Mutating a minibinder against HypA

The starting design was an 87-residue minibinder that lay along a strand of HypA, a bacterial hydrogenase maturation factor. All structures and binding outcomes here were computed, and none was measured.

Target sequence: MHELSIAQEIYRTSRAAVAAHGPGHLERVKVAVGELTAIEPDLLTFAWEALTGGGPDAGSVLDVEWHPARQFCAACNADKPRAQGTWLRLCPDCGQTLQVTGGQELDVLQVAFLPDGAGGETEGGNGRDG

Starting design: QRERDRYIIDMRYRGIRFGGGFRFILIWAEYFRYDRYDRVTEYEKQELIPLRIRDGILIQRVRNIEYDFDRRRYRTTEEEYRYRERQ

Modelled complex:
Amino acid sequence: MHELSIAQEIYRTSRAAVAAHGPGHLERVKVAVGELTAIEPDLLTFAWEALTGGGPDAGSVLDVEWHPARQFCAACNADKPRAQGTWLRLCPDCGQTLQVTGGQELDVLQVAFLPDGAGGETEGGNGRDG
Amino acid sequence: QRERDRYIIDMRYRGIRFGGGFRFILIWAEYFRYDRYDRVTEYEKQELIPLRIRDGILIQRVRNIEYDFDRRRYRTTEEEYRYRERQ
């Protein structure tokens, strides 16, 4: 899975979500990315900047919320740490099989946007400070 | 107090593979307009009605819920979204 193609689909989804409320442009998009998706957050944000930098959404920010995977022992009802970064099959405390939980997130979570022309309406005529 | 209104969509769009392509599918969304004093002045919600696949098309139905602040009432509509397999 390539970060550019994921960023393209995030962008398409975000634009469609804004368009449901009229013409506008993006300020910030928040996504959840799980450790097990193999998506690199920095590459994803670089792809976002490349996609948006030449158009009306230039300066928009892709905010990546990282979600680590965990090893869960159901018998202990607790997460267990990796051994020196290595995934374990068996719980080091009780010997039962560990379950991998979390880390598969890939979701669009939030869009902040500005409708075309909205900033002028809110500040028109009153916004001068001395 | 802020310089301008804020326009926020809180959501869950889930990434899936469907056919040869990758897509984000709406699970739910809530739209808010906040005025300069952080009071909500517009509100809409979308929520998933059960997803189905028919004839190679993923059909997603959503319930749209809008709050009419003048009448202090909710209005509800339904929409369909169709996702076709990529060639």

The binder's first strand, from Y7 to G15, formed backbone hydrogen bonds along HypA's strand from F113 to L106. From its second strand, F22 and F24 bridged that target strand and the helix carrying target I6, E9, I10 and T13, while binder Y31 rested against target H21 and F113. Each step mutated the parent sequence, meaning the best design so far, and was compared with it. Mutations always refer to the binder.

1. R4M/G15L was expected to hurt. In a binder loop, M4 touched target L114 as arginine had. Binder L15 kept glycine's backbone hydrogen bond to target L106 and added packing against it, while binder F22 lost that contact. Leucine may have displaced F22, but neither mutation was tested alone.

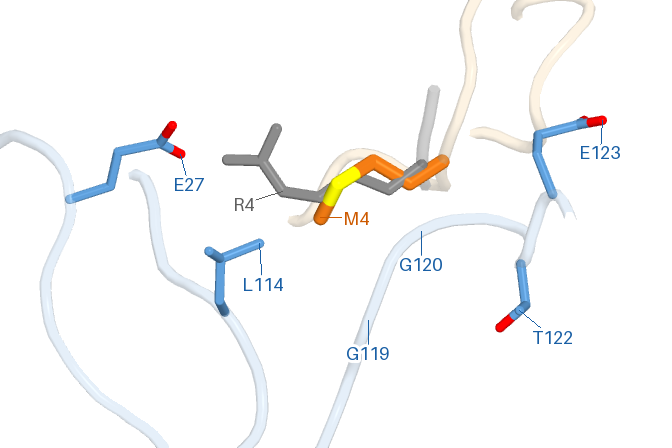
R4M near target E27 and L114, with the old side chain gray, the new one orange and target residues blue. The close-ups each come from a single predicted structure, whose polar contacts are dashed; the text counts only contacts that most of the models share.

2. I8N gave a far poorer predicted binder. On the first strand, isoleucine had lain against target Q110 and A112. Asparagine hydrogen-bonded to Q110 but lost A112, and binder R4 and I9 lost target L114 and H21, respectively. The polar bond apparently could not replace a nonpolar, strand-favoring side chain.

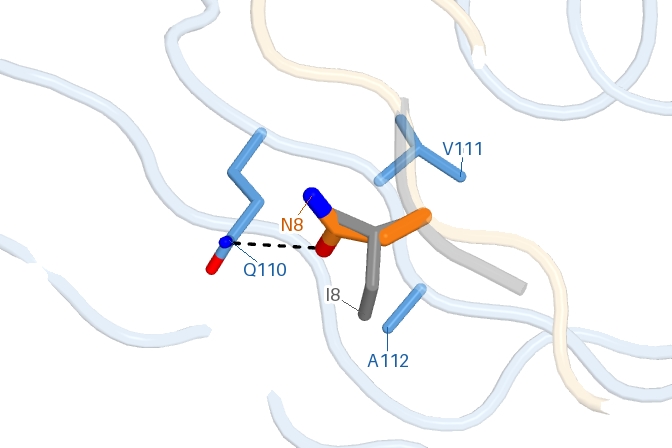
I8N beside target Q110, V111 and A112.

3. F24W was computed to be unfavorable. Phenylalanine had touched E9, I10 and T13 on the target helix and L106, D107 and V108 on the target strand. Tryptophan lost T13 and D107, and nearby binder F22 lost target E9, suggesting that the larger ring fitted this groove less well.

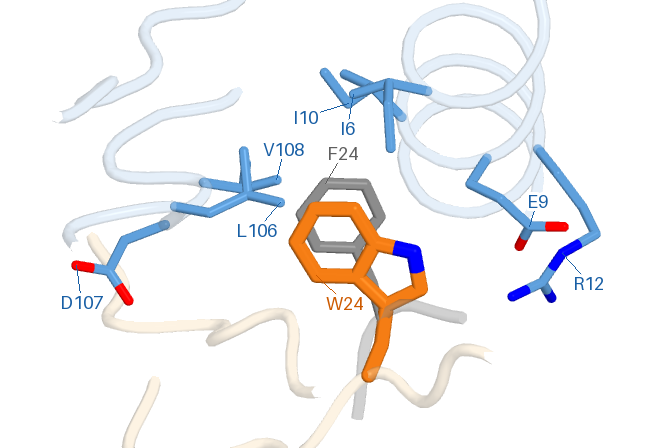
F24W among target E9, I10, L106 and V108.

4. E3W left predicted binding about the same. Neither residue at this loop position held a lasting target contact, and binder F22 lost target I6 without evident cost.

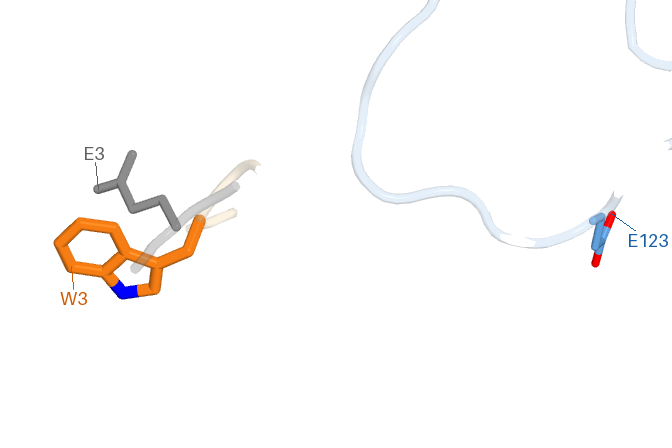
E3W near target E123.

5. I9D/F24K was expected to hurt badly. Binder I9 had nestled against target A17, H21 and F113, and F24 had filled the groove, but the variant could not be placed reliably on HypA. Burying charges in largely nonpolar sites was a plausible cause, though the two effects could not be separated.

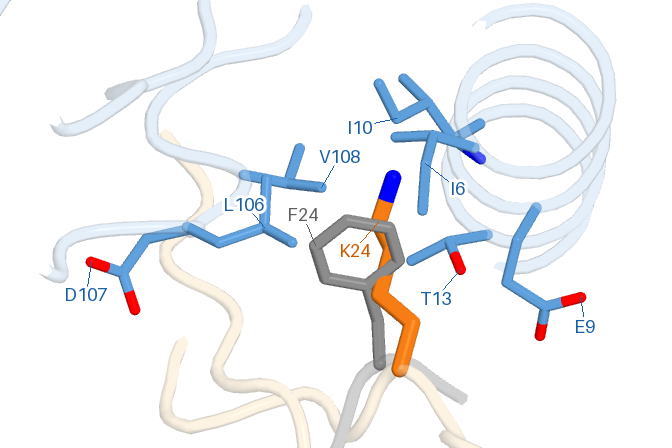
F24K laid onto the parent's pose, near target I10, T13 and V108.

6. M11A/F24P made a poorer predicted binder. On the first strand, methionine had packed along target V108 to V111, whereas alanine kept only the backbone bond to target L109. Binder P24 reached just target E9 and T13. Either loss could have mattered, as could proline's tendency to disrupt strands.

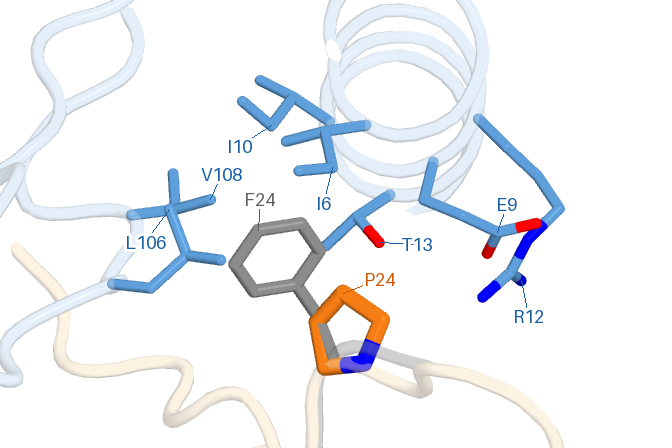
F24P near target E9, I10, T13 and V108.

7. F24L was computed to be roughly neutral. Leucine gave up target L106 and D107 but retained E9, I10, T13 and V108, adding a backbone-mediated hydrogen bond to E9. An aromatic ring therefore seemed dispensable if the side chain still spanned the groove. The parent sequence kept F24.

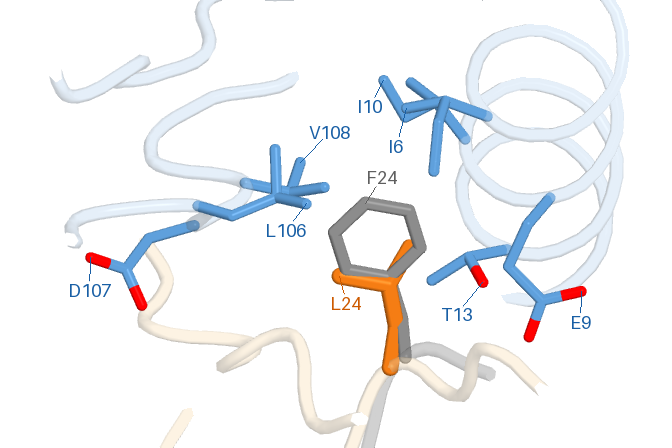
F24L among target E9, I10, T13 and V108.

8. M11Y/F24S was computed to be strongly unfavorable. Binder Y11 kept the backbone bond to target L109 but none of methionine's packing, and S24 made no persistent contact. The binder shifted, and its R12 and Y13 also lost packing. Weakening both central positions probably loosened the interface.

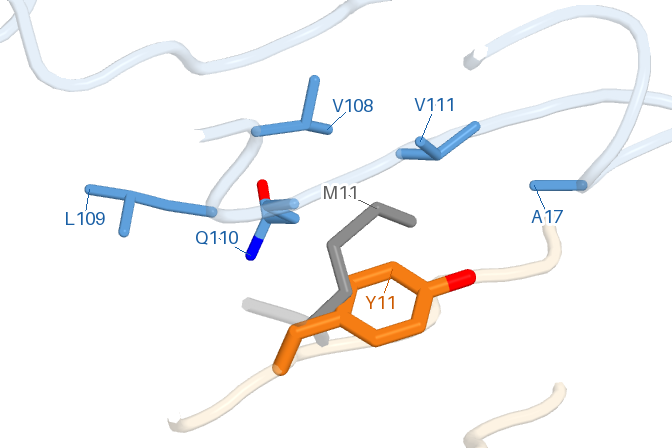
M11Y near target A17 and V108 to V111.

9. Y7V made little predicted difference. Valine, which suits strands, preserved the backbone bond to target F113 and the packing against F113 and P115, and also met target H21. The binder shifted: its R6 gained a salt bridge to target E27 and contact with L114, while its I9 and Y31 lost packing. These changes may have offset each other.

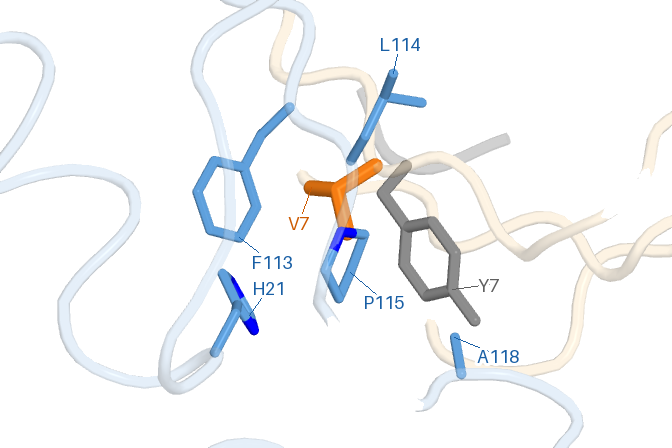
Y7V beside target H21, F113 and P115.

10. M11F/G15L was a much poorer predicted binder. Both original residues had hydrogen-bonded to the target strand, and the variant had no dependable placement. A rigid ring may have fitted worse than flexible methionine, consistent with step 8, but G15L had also appeared in an unfavorable pair.

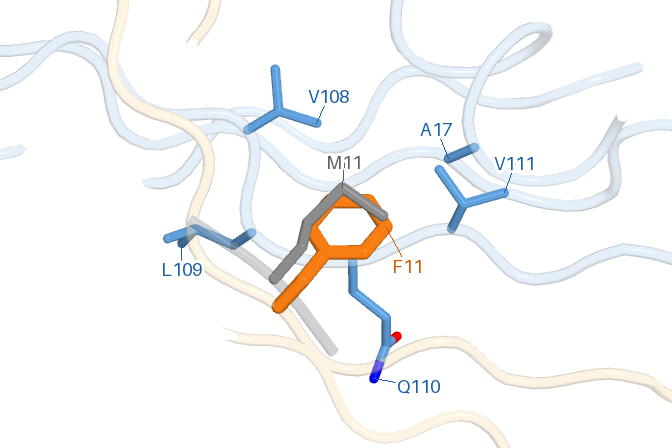
M11F near target A17 and V108 to V111.

11. F32R was expected to help, and it entered the parent sequence. Neither residue at this second-strand position steadily touched HypA. Elsewhere, binder R6 gained the salt bridge to target E27 and packing against L114, binder Y7 reached target H21, and binder I9 lost target A17, H21 and F113. The benefit was presumably indirect, but a similar rearrangement had been neutral in step 9, so these contacts did not fully explain it.

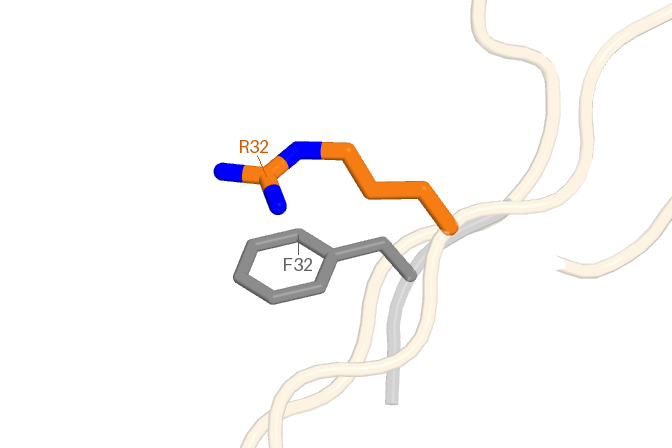
F32R, with no target residue close enough to draw.

12. F24I was expected to hurt relative to the new parent sequence. Isoleucine kept only target E9 and T13, losing among others the I10 and V108 contacts that leucine had preserved. Its branching next to the backbone may have prevented it from reaching across the groove.

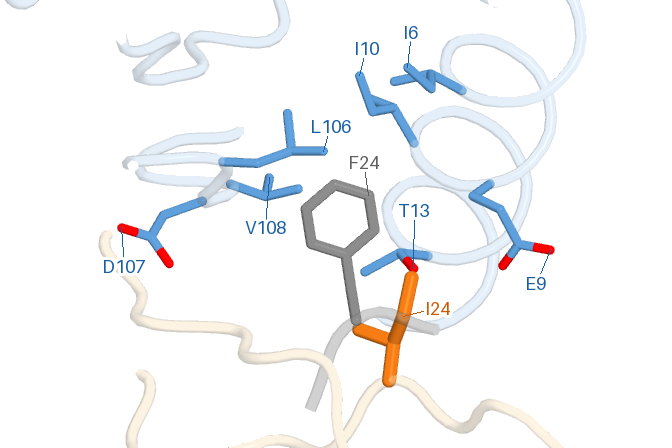
F24I near target E9, I10, T13 and V108.

13. Y31H/E44K gave a better predicted binder, and both mutations were carried forward. Tyrosine had hydrogen-bonded to the backbone of target A17, whereas histidine bonded to target H21 while still resting against it. Binder position 44, on the third strand, had no stable contact before or after. Binder D5 and Y13 gained contacts with target A118 and A17, respectively. The histidine pairing was a plausible contributor, but it was never isolated.

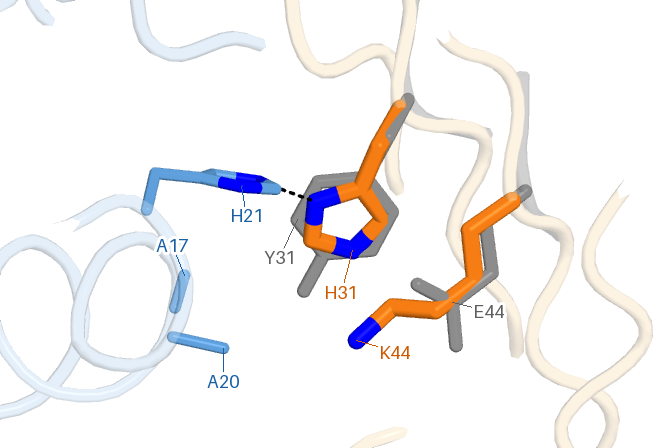
Y31H/E44K with target A17, A20 and H21.

14. Y13F/F24V was computed to be unfavorable. Binder F13 reproduced tyrosine's contacts with target T13, A17 and V108. Binder V24, despite a backbone-mediated hydrogen bond to target E9, packed against only E9 and T13. The resemblance to F24I made valine the likelier cause.

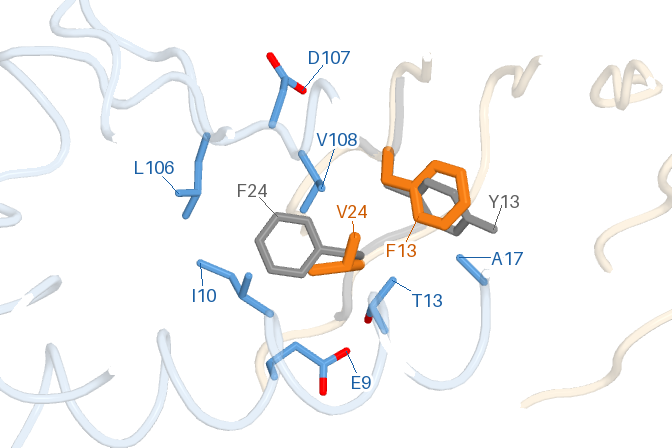
Y13F/F24V near target E9, T13, A17 and V108.

15. R36L was expected neither to help nor to hurt. This binder loop position formed no lasting contact with HypA, whether charged or nonpolar.

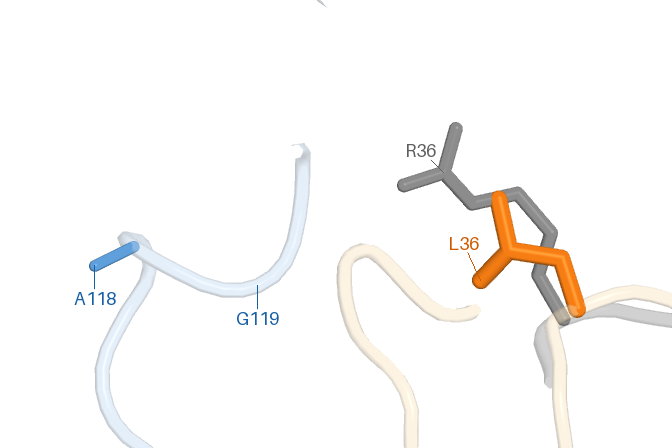
R36L near target A118 and G119.

16. P50E was computed to be favorable and joined the parent sequence. Neither residue engaged the target, and binder Y13 lost target A17, so the contacts offered no explanation. Replacing proline restored a backbone NH group, which may have steadied the binder's third strand.

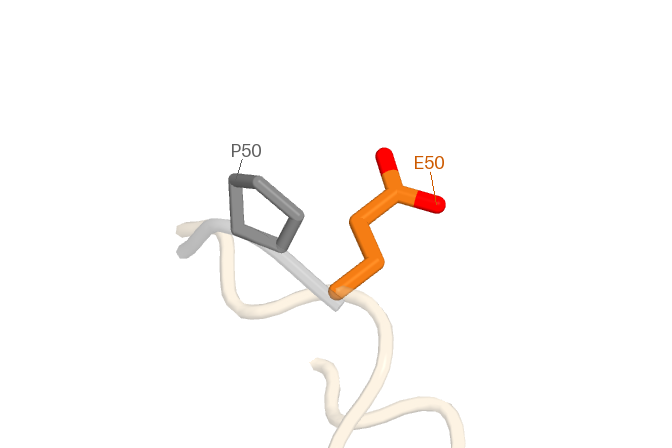
P50E, with no target residue near enough to show.

17. E42Y left the binding prediction essentially unchanged. On the third strand, glutamate had made no steady contact, while tyrosine leaned against target H21. That extra packing apparently added little, and it was not kept.

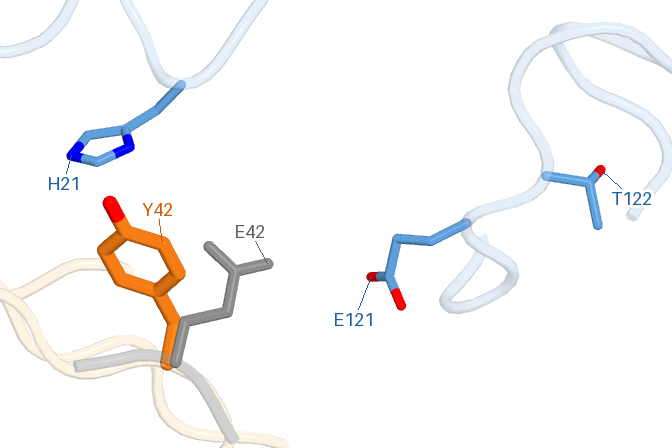
E42Y near target H21, E121 and T122.

18. E42H was likewise computed to be about neutral and was not kept. Histidine only grazed target H21, and a new hydrogen bond from binder Y7 to that residue brought no clear gain.

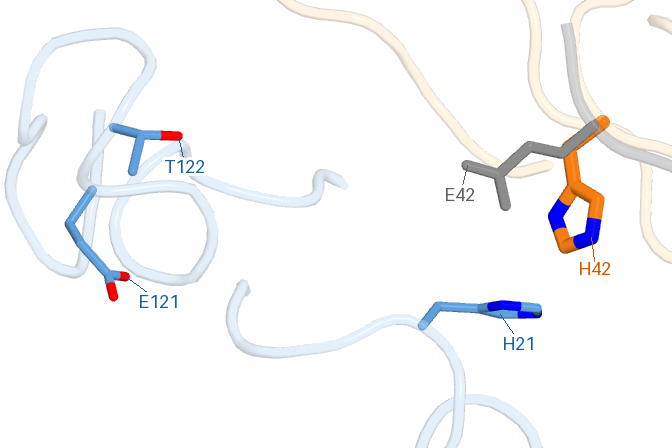
E42H near target H21, E121 and T122.

The best design overall carried Y31H/F32R/E44K/P50E. It was a far better predicted binder than the start, with a confidently modelled interface.

Final design: QRERDRYIIDMRYRGIRFGGGFRFILIWAEHRRYDRYDRVTEYKKQELIELRIRDGILIQRVRNIEYDFDRRRYRTTEEEYRYRERQ

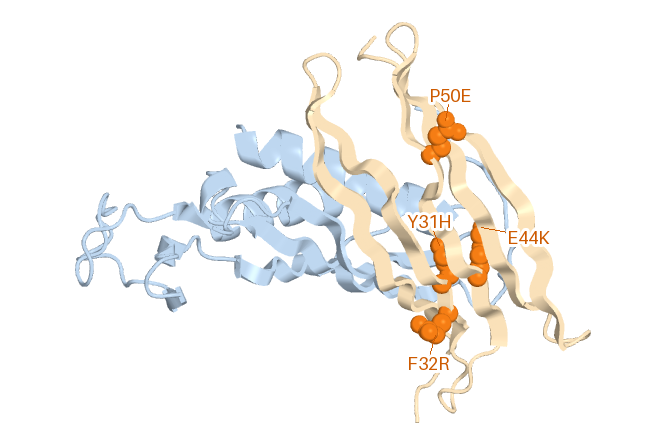
The final complex, with HypA pale blue, the binder pale orange and the side chains of Y31H/F32R/E44K/P50E as orange spheres.

The predictions favored a binder whose residues 7 to 15 paired with HypA's strand, with nonpolar I8 against target Q110 and A112 and flexible M11 along target V108 to V111. Binder position 24 did best with a hydrophobic side chain that reached target I10, T13 and V108 together, as phenylalanine and leucine did. Around this core, the best model paired binder R6, D10, R14 and H31 with target E27, Q110, D107 and H21, respectively. Away from the interface, the predictions preferred arginine at binder position 32 and glutamate over proline at 50.

They disfavored asparagine at binder position 8 and tryptophan or isoleucine at 24. Less certainly, because these came only in paired mutations, they also argued against aspartate at 9, alanine or aromatic rings at 11, leucine at 15, and lysine, serine, proline or valine at 24.